User: Which surface of its target does this nanobody cover? The target is A-type ATP synthase subunit F from Methanopyri.

Target: MYKIAAIVDGRVAAGFRLAGVRAFEADRVDPEEKLKELASDPEIGVIVLDEEVMEKVKDVVEEIQREKLAEGKATPIFVSVPGPEGPKEELEIDEIVRRAIGVKIDLEKVER

Starting nanobody: EVQLVESGGGLVQAGGSLRLSCVASGITFGLLAMAWYRQPPGNERDWVATIIGEYTQYADSVKGRFTVSRDNAKNTLYLQMNSLEPEDTATYYCWDILSQIWGQGTLVTVSS

Here is the predicted structure of the unmutated complex.
Amino acid sequence: MYKIAAIVDGRVAAGFRLAGVRAFEADRVDPEEKLKELASDPEIGVIVLDEEVMEKVKDVVEEIQREKLAEGKATPIFVSVPGPEGPKEELEIDEIVRRAIGVKIDLEKVER
Amino acid sequence: EVQLVESGGGLVQAGGSLRLSCVASGITFGLLAMAWYRQPPGNERDWVATIIGEYTQYADSVKGRFTVSRDNAKNTLYLQMNSLEPEDTATYYCWDILSQIWGQGTLVTVSS
């Protein structure tokens, strides 16, 4: 059974916490360091990043995806959500989800 | 303006099943990050389940009995509740994590 963690803007972090998510405020942590910590936690299967955080940590996400493939791991899965000002483009939900898993290196849904 | 309308509540015998619906309108982010809460009579709201993208997380008390799902084409969030127990009696609310908007609630009563 895997848990969900998030690195998101402080205005939405409280909402994620109320929804049972380990949420970190992007301006109160170093997002790259926190991301590496979360990606190394075997209990965390999904990491949520808002779009602004994703742009800052893109290289780290790509490195983690490569290491996952090399080790044959399915987790962590990255999900990108809009920031507090909404989607930067007027995209449909399917496009937002597709961008969140846009590096398709043998990805699959997290199973229990 | 975001509005969430729950439905599908009612009276059910212990061991029975119900499916709740939450229809969204005016939602900017689609149903990307949603949660279900419940408020038992005379108690505080308790978290039930979360769905972010295609990934779900459940409170321990409902794991294996409840399933959250989403139909983006219909802007509808579902909560399938199986093996209902009297302790599941509550008003159930859907909640949009990103906009922090609550629905009005739908009452579920589970009789012995």
């Amino acid at each position: 059974m895997y848990k969900i963690a998030a690195i998101v803007d402080g205005r939405v972090a409280a909402g994620f916490r109320l929804a049972g998510v380990r949420a970190f405020e992007a301006d109160r942590v170093d997002p790259e360091e926190k991301l590496k910590e979360l990606a190394s936690d075997p209990e965390i299967g999904v990491i949520v990043l808002d779009e602004e955080v994703m742009e800052k940590v893109k290289d780290v996400v790509e490195e983690i995806q490569r290491e996952k493939l090399a080790e044959g791991k399915a987790t962590p899965i990255f999900v990108s959500v809009p920031g507090p000002e909404g989607p930067k483009e007027e995209l449909e939900i399917d496009e937002i989800v597709r961008r969140a898993i846009g590096v398709k290196i043998d990805l699959e849904k997290v199973e229990r | 303006e975001v509005q969430l309308v729950e439905s599908g509540g009612g009276l059910v015998q212990a061991g029975g099943s119900l499916r709740l619906s939450c229809v969204a309108s005016g939602i900017t982010f689609g149903l990307l990050a949603m949660a279900w809460y419940r408020q038992p009579p005379g108690n505080e709201r308790d978290w039930v389940a979360t769905i972010i993208g295609e990934y779900t997380q459940y409170a321990d008390s409902v794991k294996g009995r409840f399933t959250v799902s989403r139909d983006n084409a219909k802007n509808t969030l579902y909560l399938q509740m199986n093996s209902l127990e009297p302790e599941d009696t509550a008003t159930y609310y859907c909640w949009d994590i990103l906009s922090q908007i609550w629905g009005q609630g739908t009452l579920v009563t589970v009789s012995s």

Advisor: It covers target strands bearing Ile4, Val46, Val48, Ile77, Val79 and Val81, and a helix bearing Gly15, Phe16, Leu18 and Ala19. All structures and binding outcomes here are computed predictions, not measurements. Nanobody numbering is sequential, and every replacement is in the nanobody.

User: What happens with I52E and Y55K in CDR2?

Advisor: Ile52 rests on target Ile4, Phe16 and Val48, and Tyr55 on target Val46, Ile77 and Val79. Predicted binding is far weaker. No reliable pose emerges, probably because burying charges against these hydrophobic residues is costly.

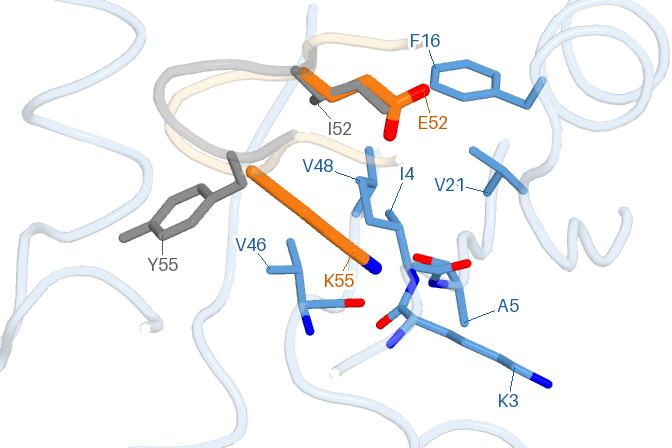
I52E and Y55K overlaid on the earlier pose near target Ile4, Phe16 and Val46, with old side chains gray, new ones orange and target residues blue. Dashes in these pictures mark polar contacts in a single prediction; only those that persist from model to model count as bonds in the text.

User: What about A33V and Q57I?

Advisor: Ala33 in CDR1 has no steady contact, while Gln57 in CDR2 hydrogen-bonds to the backbone of target Ile4 and Gly20. The calculation favors this variant, making it the running best. Val33 reaches target Phe16 and Val81, Ile57 lies against target Tyr2, Ile4 and Gly20, and binder Thr56 gains a backbone hydrogen bond to Tyr2. Added nonpolar contact at either site may explain the gain.

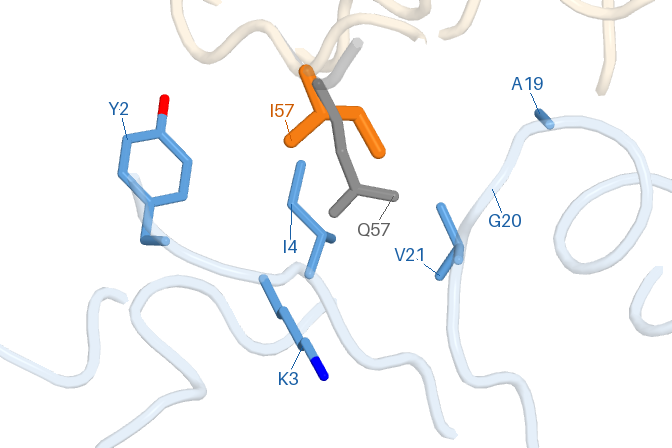
Q57I beside target Tyr2, Ile4 and Gly20.

User: And Y55L with I57R?

Advisor: Tyr55 touches the target's strands and hydrogen-bonds to its Lys104; Ile57 covers target Tyr2, Ile4 and Gly20. The variant is predicted to bind far worse. Its placement is uncertain, plausibly because a ring is lost and a charge meets nonpolar surface.

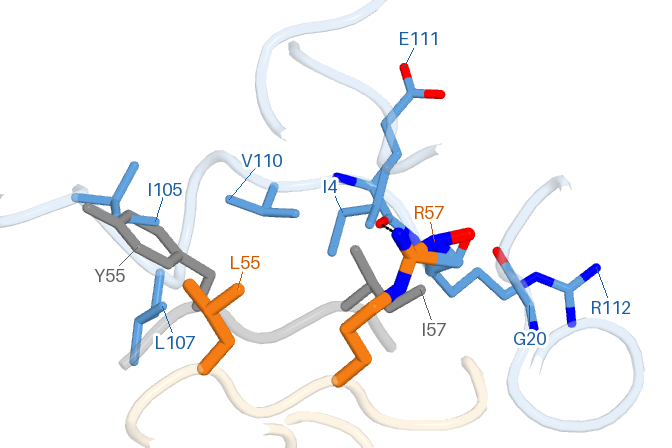
Y55L and I57R with target Ile4, Gly20 and Leu107.

User: How do L32Y and G53S fare?

Advisor: Leu32 in CDR1 contacts target Val81, Val97 and Ala100; Gly53 in CDR2 has no steady partner. Predicted binding is stronger, so both join the running best. Tyr32 meets target Ile96, Ser53 meets target Val79, and binder Leu98 gains target Pro82, though Val33 loses target Val81. Serine may fill a small gap, but its effect is not isolated.

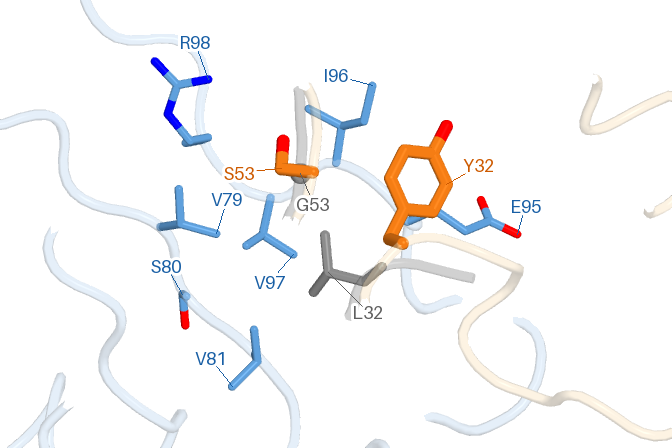
L32Y and G53S near target Val79, Val81 and Ile96.

User: What do Y55W and W95Y do?

Advisor: Tyr55 now sits among target Tyr2, Val46, Ile77, Val79 and Leu107, and Trp95 in CDR3 against target Gly15 and Leu18. The pair is strongly disfavored by the calculation. Trp55 misses Val79 and Leu107, and Tyr95 holds no steady contact, suggesting that ring shape and size matter.

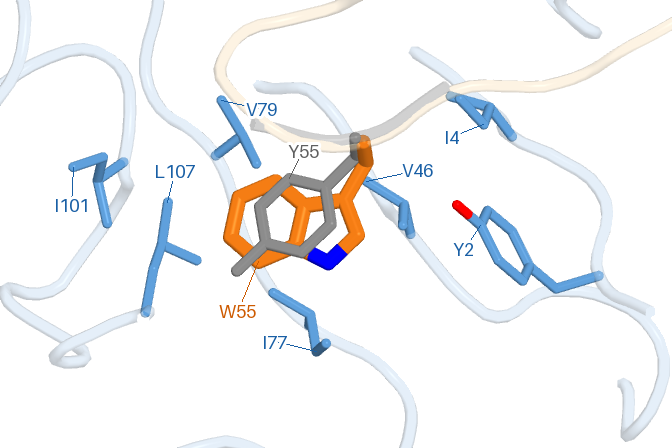
Y55W among target Tyr2, Val46 and Ile77.

User: And Y55V with T56V?

Advisor: Tyr55 occupies that same patch, and the neighboring Thr56 backbone bonds to target Tyr2. This is expected to be a much weaker binder. The pose shifts, Val55 keeps only target Val46, and Val56 loses the bond. Valine is probably too short to span the patch.

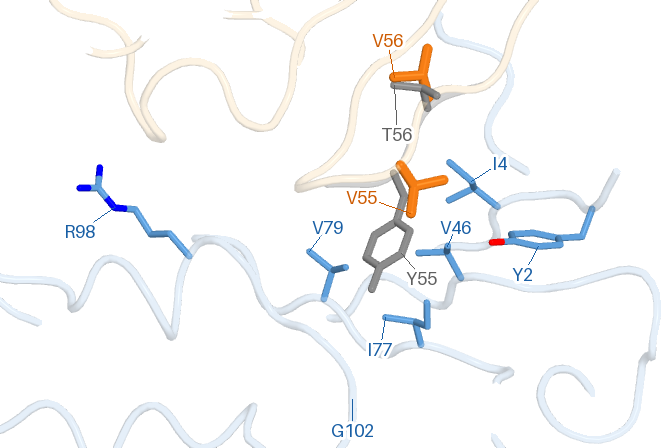
Y55V and T56V near target Tyr2, Val46 and Val79.

User: How about F29H and Y55Q?

Advisor: Phe29 in CDR1 leans on target Val81, Pro82 and Pro87, and Tyr55 on the strands. These replacements are predicted to destabilize the complex greatly. In a shifted pose, His29 retains only target Pro82, and Gln55 only target Val46. Binder Tyr32 loses target Ile96, and framework Trp47 its hydrogen bond to target Ala19. Smaller, more polar side chains likely cover these surfaces poorly.

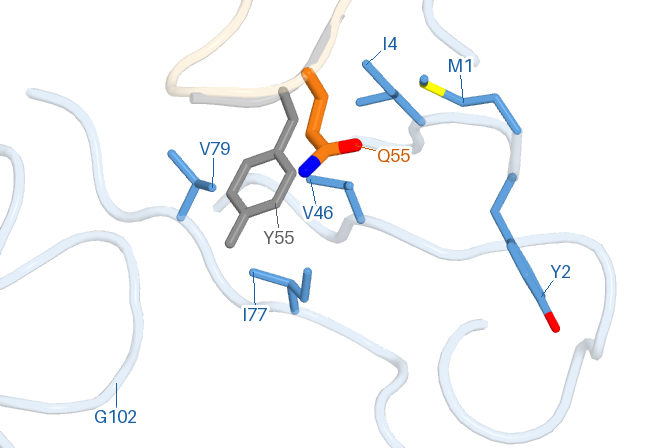
Y55Q beside target Val46, Ile77 and Val79.

User: What comes of F29Y with I97V?

Advisor: Phe29 touches target Val81 and both prolines; Ile97 in CDR3 touches target Gly15, Phe16 and Ala19. Predicted binding is much weaker. The nanobody shifts, Tyr29 has no steady partner, Val97 loses Ala19, and Tyr32 leaves target Ile96. Shortening Ile97 may loosen the hold on the helix, though the two effects are not separated.

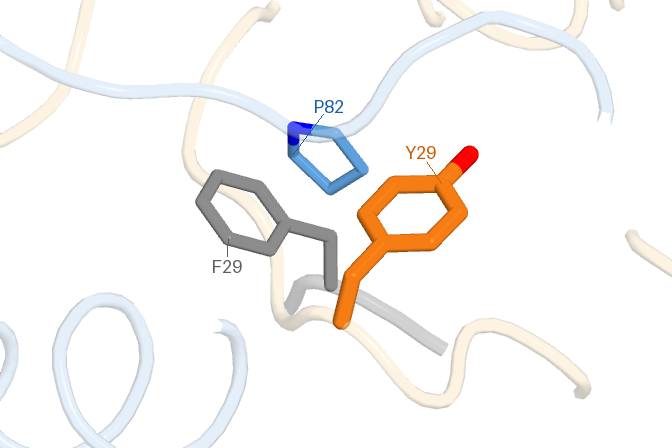
F29Y near target Pro82, with the old binder overlaid on the new pose.

User: And Y32L with Y55F?

Advisor: Tyr32 contacts target Ile96, and Tyr55 the strand patch. Predicted binding is about unchanged, and the running best stays. Leu32 regains target Val81, Val97 and Ala100, while Phe55 keeps the patch except for target Leu107. This suggests the ring at 55 matters more than its hydroxyl.

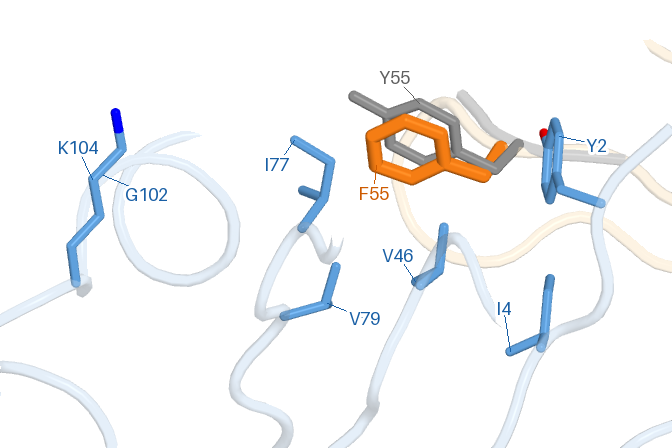
Y55F among target Tyr2, Val46, Ile77 and Val79.

User: What about F29Y with T50V?

Advisor: Phe29 lies by the target prolines, and Thr50 in CDR2 touches target Ala19 and hydrogen-bonds to its backbone. The calculation strongly disfavors the variant. No dependable pose results. Valine matches threonine in size but lacks the hydroxyl, so the missing bond is a plausible cause.

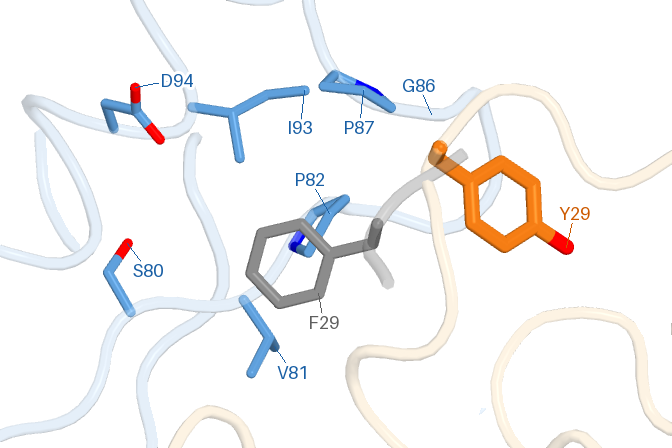
F29Y with target Val81, Pro82 and Pro87.

User: How do Y55L and I57R fare on this running best?

Advisor: Tyr55 covers the strand patch, and Ile57 target Tyr2, Ile4 and Gly20. Again the pair is predicted to bind far worse. The pose is unresolved, presumably from the same lost ring and added charge.

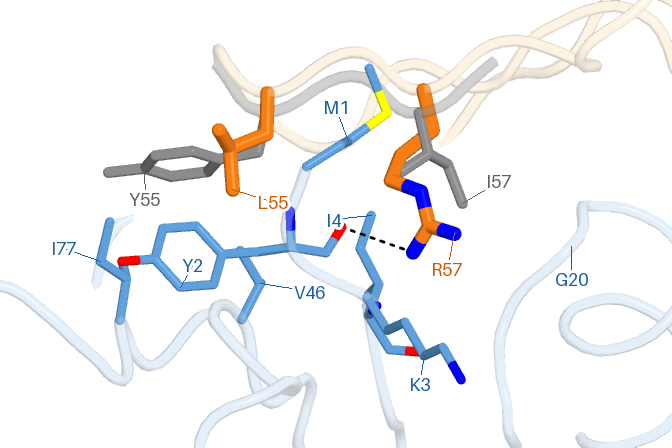
Y55L and I57R near target Tyr2, Ile4 and Val46.

User: And A35L with I57M?

Advisor: Ala35 in CDR1 only grazes target Ala19, while Ile57 rests by target Ile4 and Gly20. A much weaker binder is expected. It has no trustworthy placement; leucine may crowd the helix, or flexible methionine may fit less snugly than isoleucine.

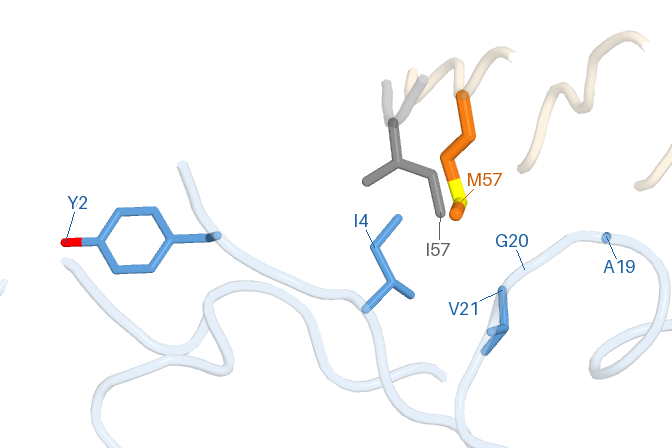
I57M beside target Tyr2, Ile4 and Gly20.

User: What happens with I52M and I57M?

Advisor: Ile52 sits by target Phe16 and Val48, and Ile57 by target Tyr2, Ile4 and Gly20. Predicted binding is far weaker. No clear pose remains although methionine is nonpolar, hinting that branched shape matters at one or both sites.

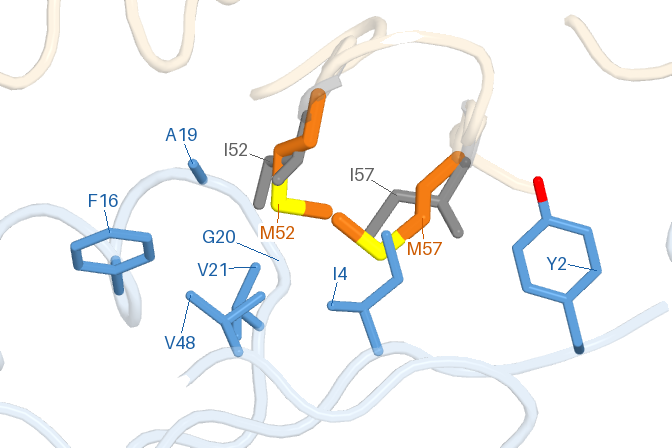
I52M and I57M overlaid on the earlier pose near target Ile4, Phe16 and Val48.

User: How about Y55E and T56F?

Advisor: Tyr55 spans the strands, and Thr56 bonds to target Tyr2. The pair is predicted to destabilize the complex severely. Glu55 keeps only target Val46 and Phe56 has no steady contact, although Tyr32 gains target Ala100. A carboxylate probably suits this greasy patch poorly.

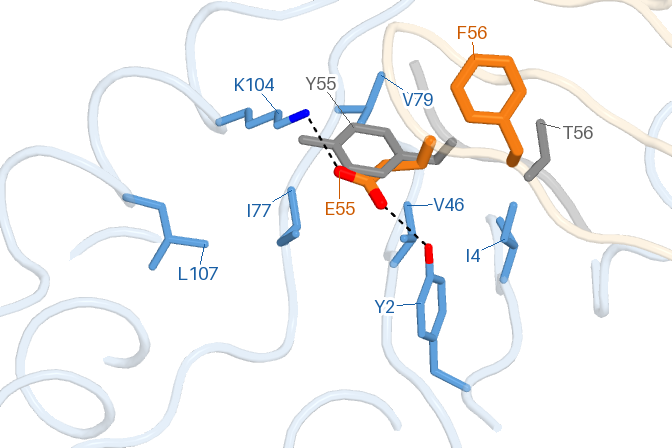
Y55E and T56F near target Tyr2, Val46 and Ile77.

User: What do I97W and Q100Y do in CDR3?

Advisor: Ile97 contacts target Gly15, Phe16 and Ala19, while Gln100 brushes target Arg11 and Gly15. The variant is heavily disfavored by the calculation. It cannot be placed reliably, perhaps because tryptophan is too bulky against the helix.

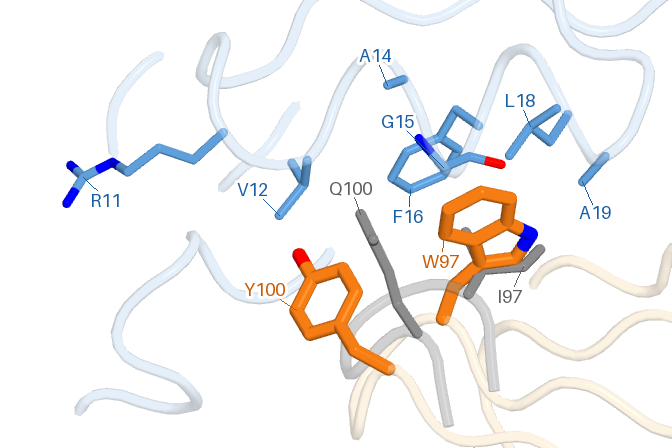
I97W and Q100Y overlaid on the earlier pose near target Arg11, Gly15 and Phe16.

User: And T28L with Y55Q?

Advisor: Thr28 in CDR1 skims target Pro87 and Glu90; Tyr55 fills the strand patch. This variant is predicted to bind much worse. Leu28 meets Pro87, and binder Phe29, Tyr32 and Leu98 gain target Arg99, Ala100 and Val81 respectively, but Gln55 retains only target Val46. The gains apparently cannot offset the lost ring.

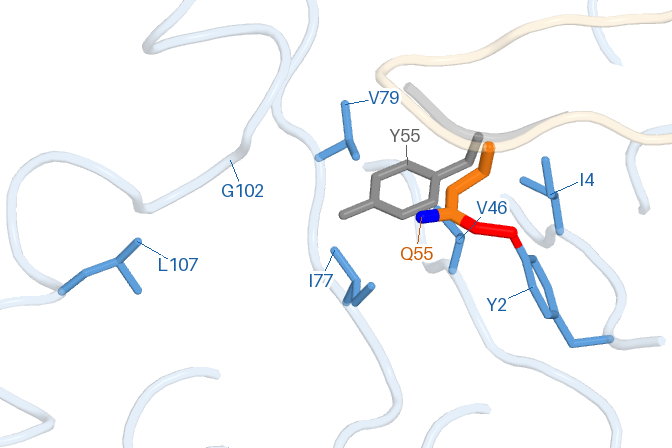
Y55Q with target Val46, Val79 and Leu107.

User: What about G30N and T50V?

Advisor: Gly30 in CDR1 has no lasting contact, and Thr50 bonds to the backbone of target Ala19. Predicted binding is much weaker. The pose is again uncertain with Val50, pointing toward the missing hydroxyl, though replacing glycine could also strain the loop.

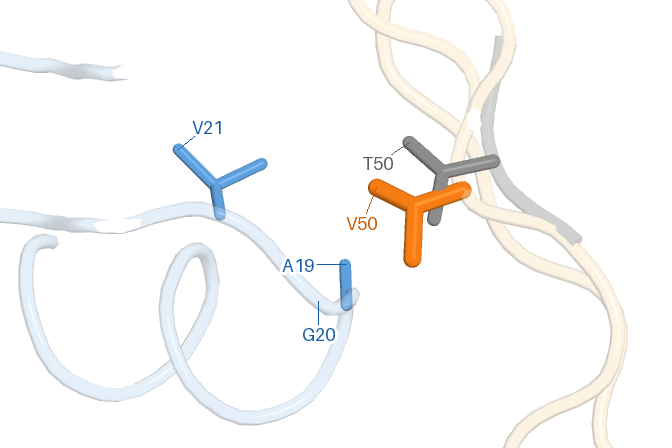
T50V overlaid on the earlier pose beside target Ala19, Gly20 and Val21.

User: And F29Y with Q100D?

Advisor: Phe29 rests on target Val81, Pro82 and Pro87, and Gln100 grazes target Arg11 and Gly15. The variant is predicted to bind better and becomes the running best. Tyr29 contacts target Pro87 and Ile93, Val33 regains target Val81, and Asp100 has no steady partner. These contacts do not clearly explain the gain, but the earlier F29Y losses now seem more likely due to I97V and T50V.

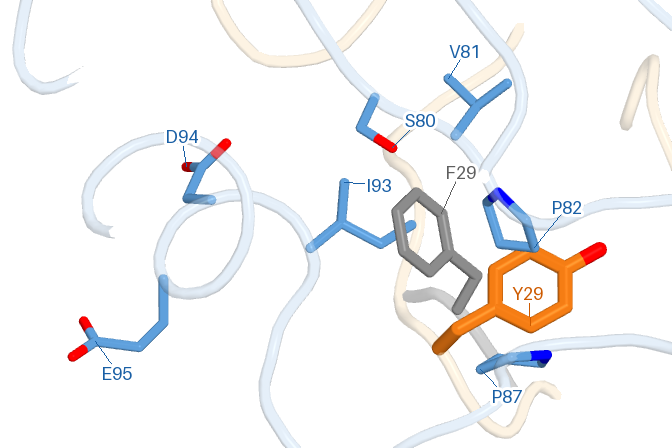
F29Y near target Pro82, Pro87 and Ile93.

User: How do Y29Q and I97Q fare?

Advisor: Tyr29 touches target Pro87 and Ile93, and Ile97 target Gly15 and Ala19. This is expected to be a far weaker binder. In a different pose, Gln29 meets target Arg66 and Gln97 just reaches target Ile77 and Phe78. Polar amides probably fail to replace the hydrophobic contacts.

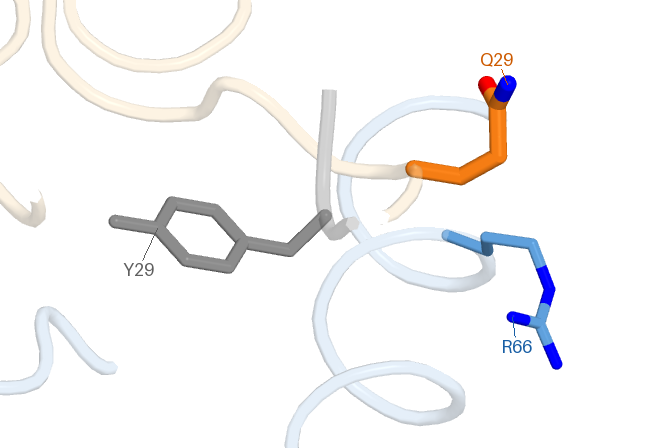
Y29Q near target Arg66, with the old binder overlaid on the new pose.

User: Which design is best overall?

Advisor: The one carrying F29Y, L32Y, A33V, G53S, Q57I and Q100D. Its predicted binding is far stronger than the starting nanobody's, and its confidently modelled interface includes a salt bridge from binder Glu54 to target Lys104.

Final nanobody: EVQLVESGGGLVQAGGSLRLSCVASGITYGLYVMAWYRQPPGNERDWVATIISEYTIYADSVKGRFTVSRDNAKNTLYLQMNSLEPEDTATYYCWDILSDIWGQGTLVTVSS

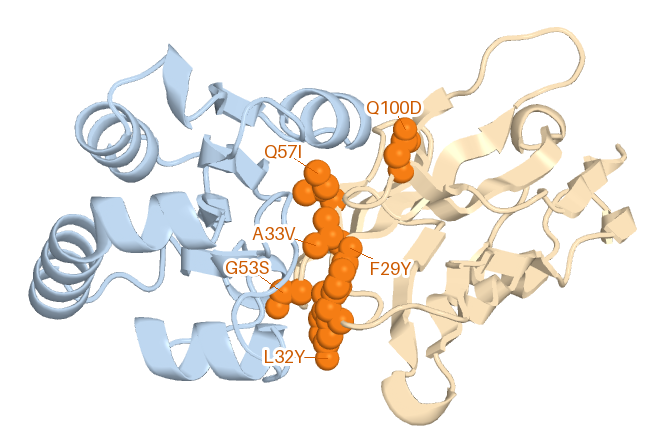
The final complex, with the target pale blue, the binder pale orange and side chains that differ from the start as orange spheres.

User: What does this target want from a binder?

Advisor: The predictions favor closely fitted hydrophobic side chains. On the target's strands, that means tyrosine or phenylalanine at binder position 55, isoleucines at 52 and 57, and valine at 33. Against its helix, they favor keeping binder Trp95 and Ile97, with Tyr37, Trp47 and Thr50 hydrogen-bonding to the backbone of target Leu18 and Ala19. Binder positions 29, 32 and 100 allow some variation.

Because replacements come in pairs, these individual preferences are inferences. The predictions argue against charges at 52, 55 or 57, methionine at 57, tryptophan or nonaromatic residues at 55, resizing Ile97, and removing the Thr50 hydroxyl.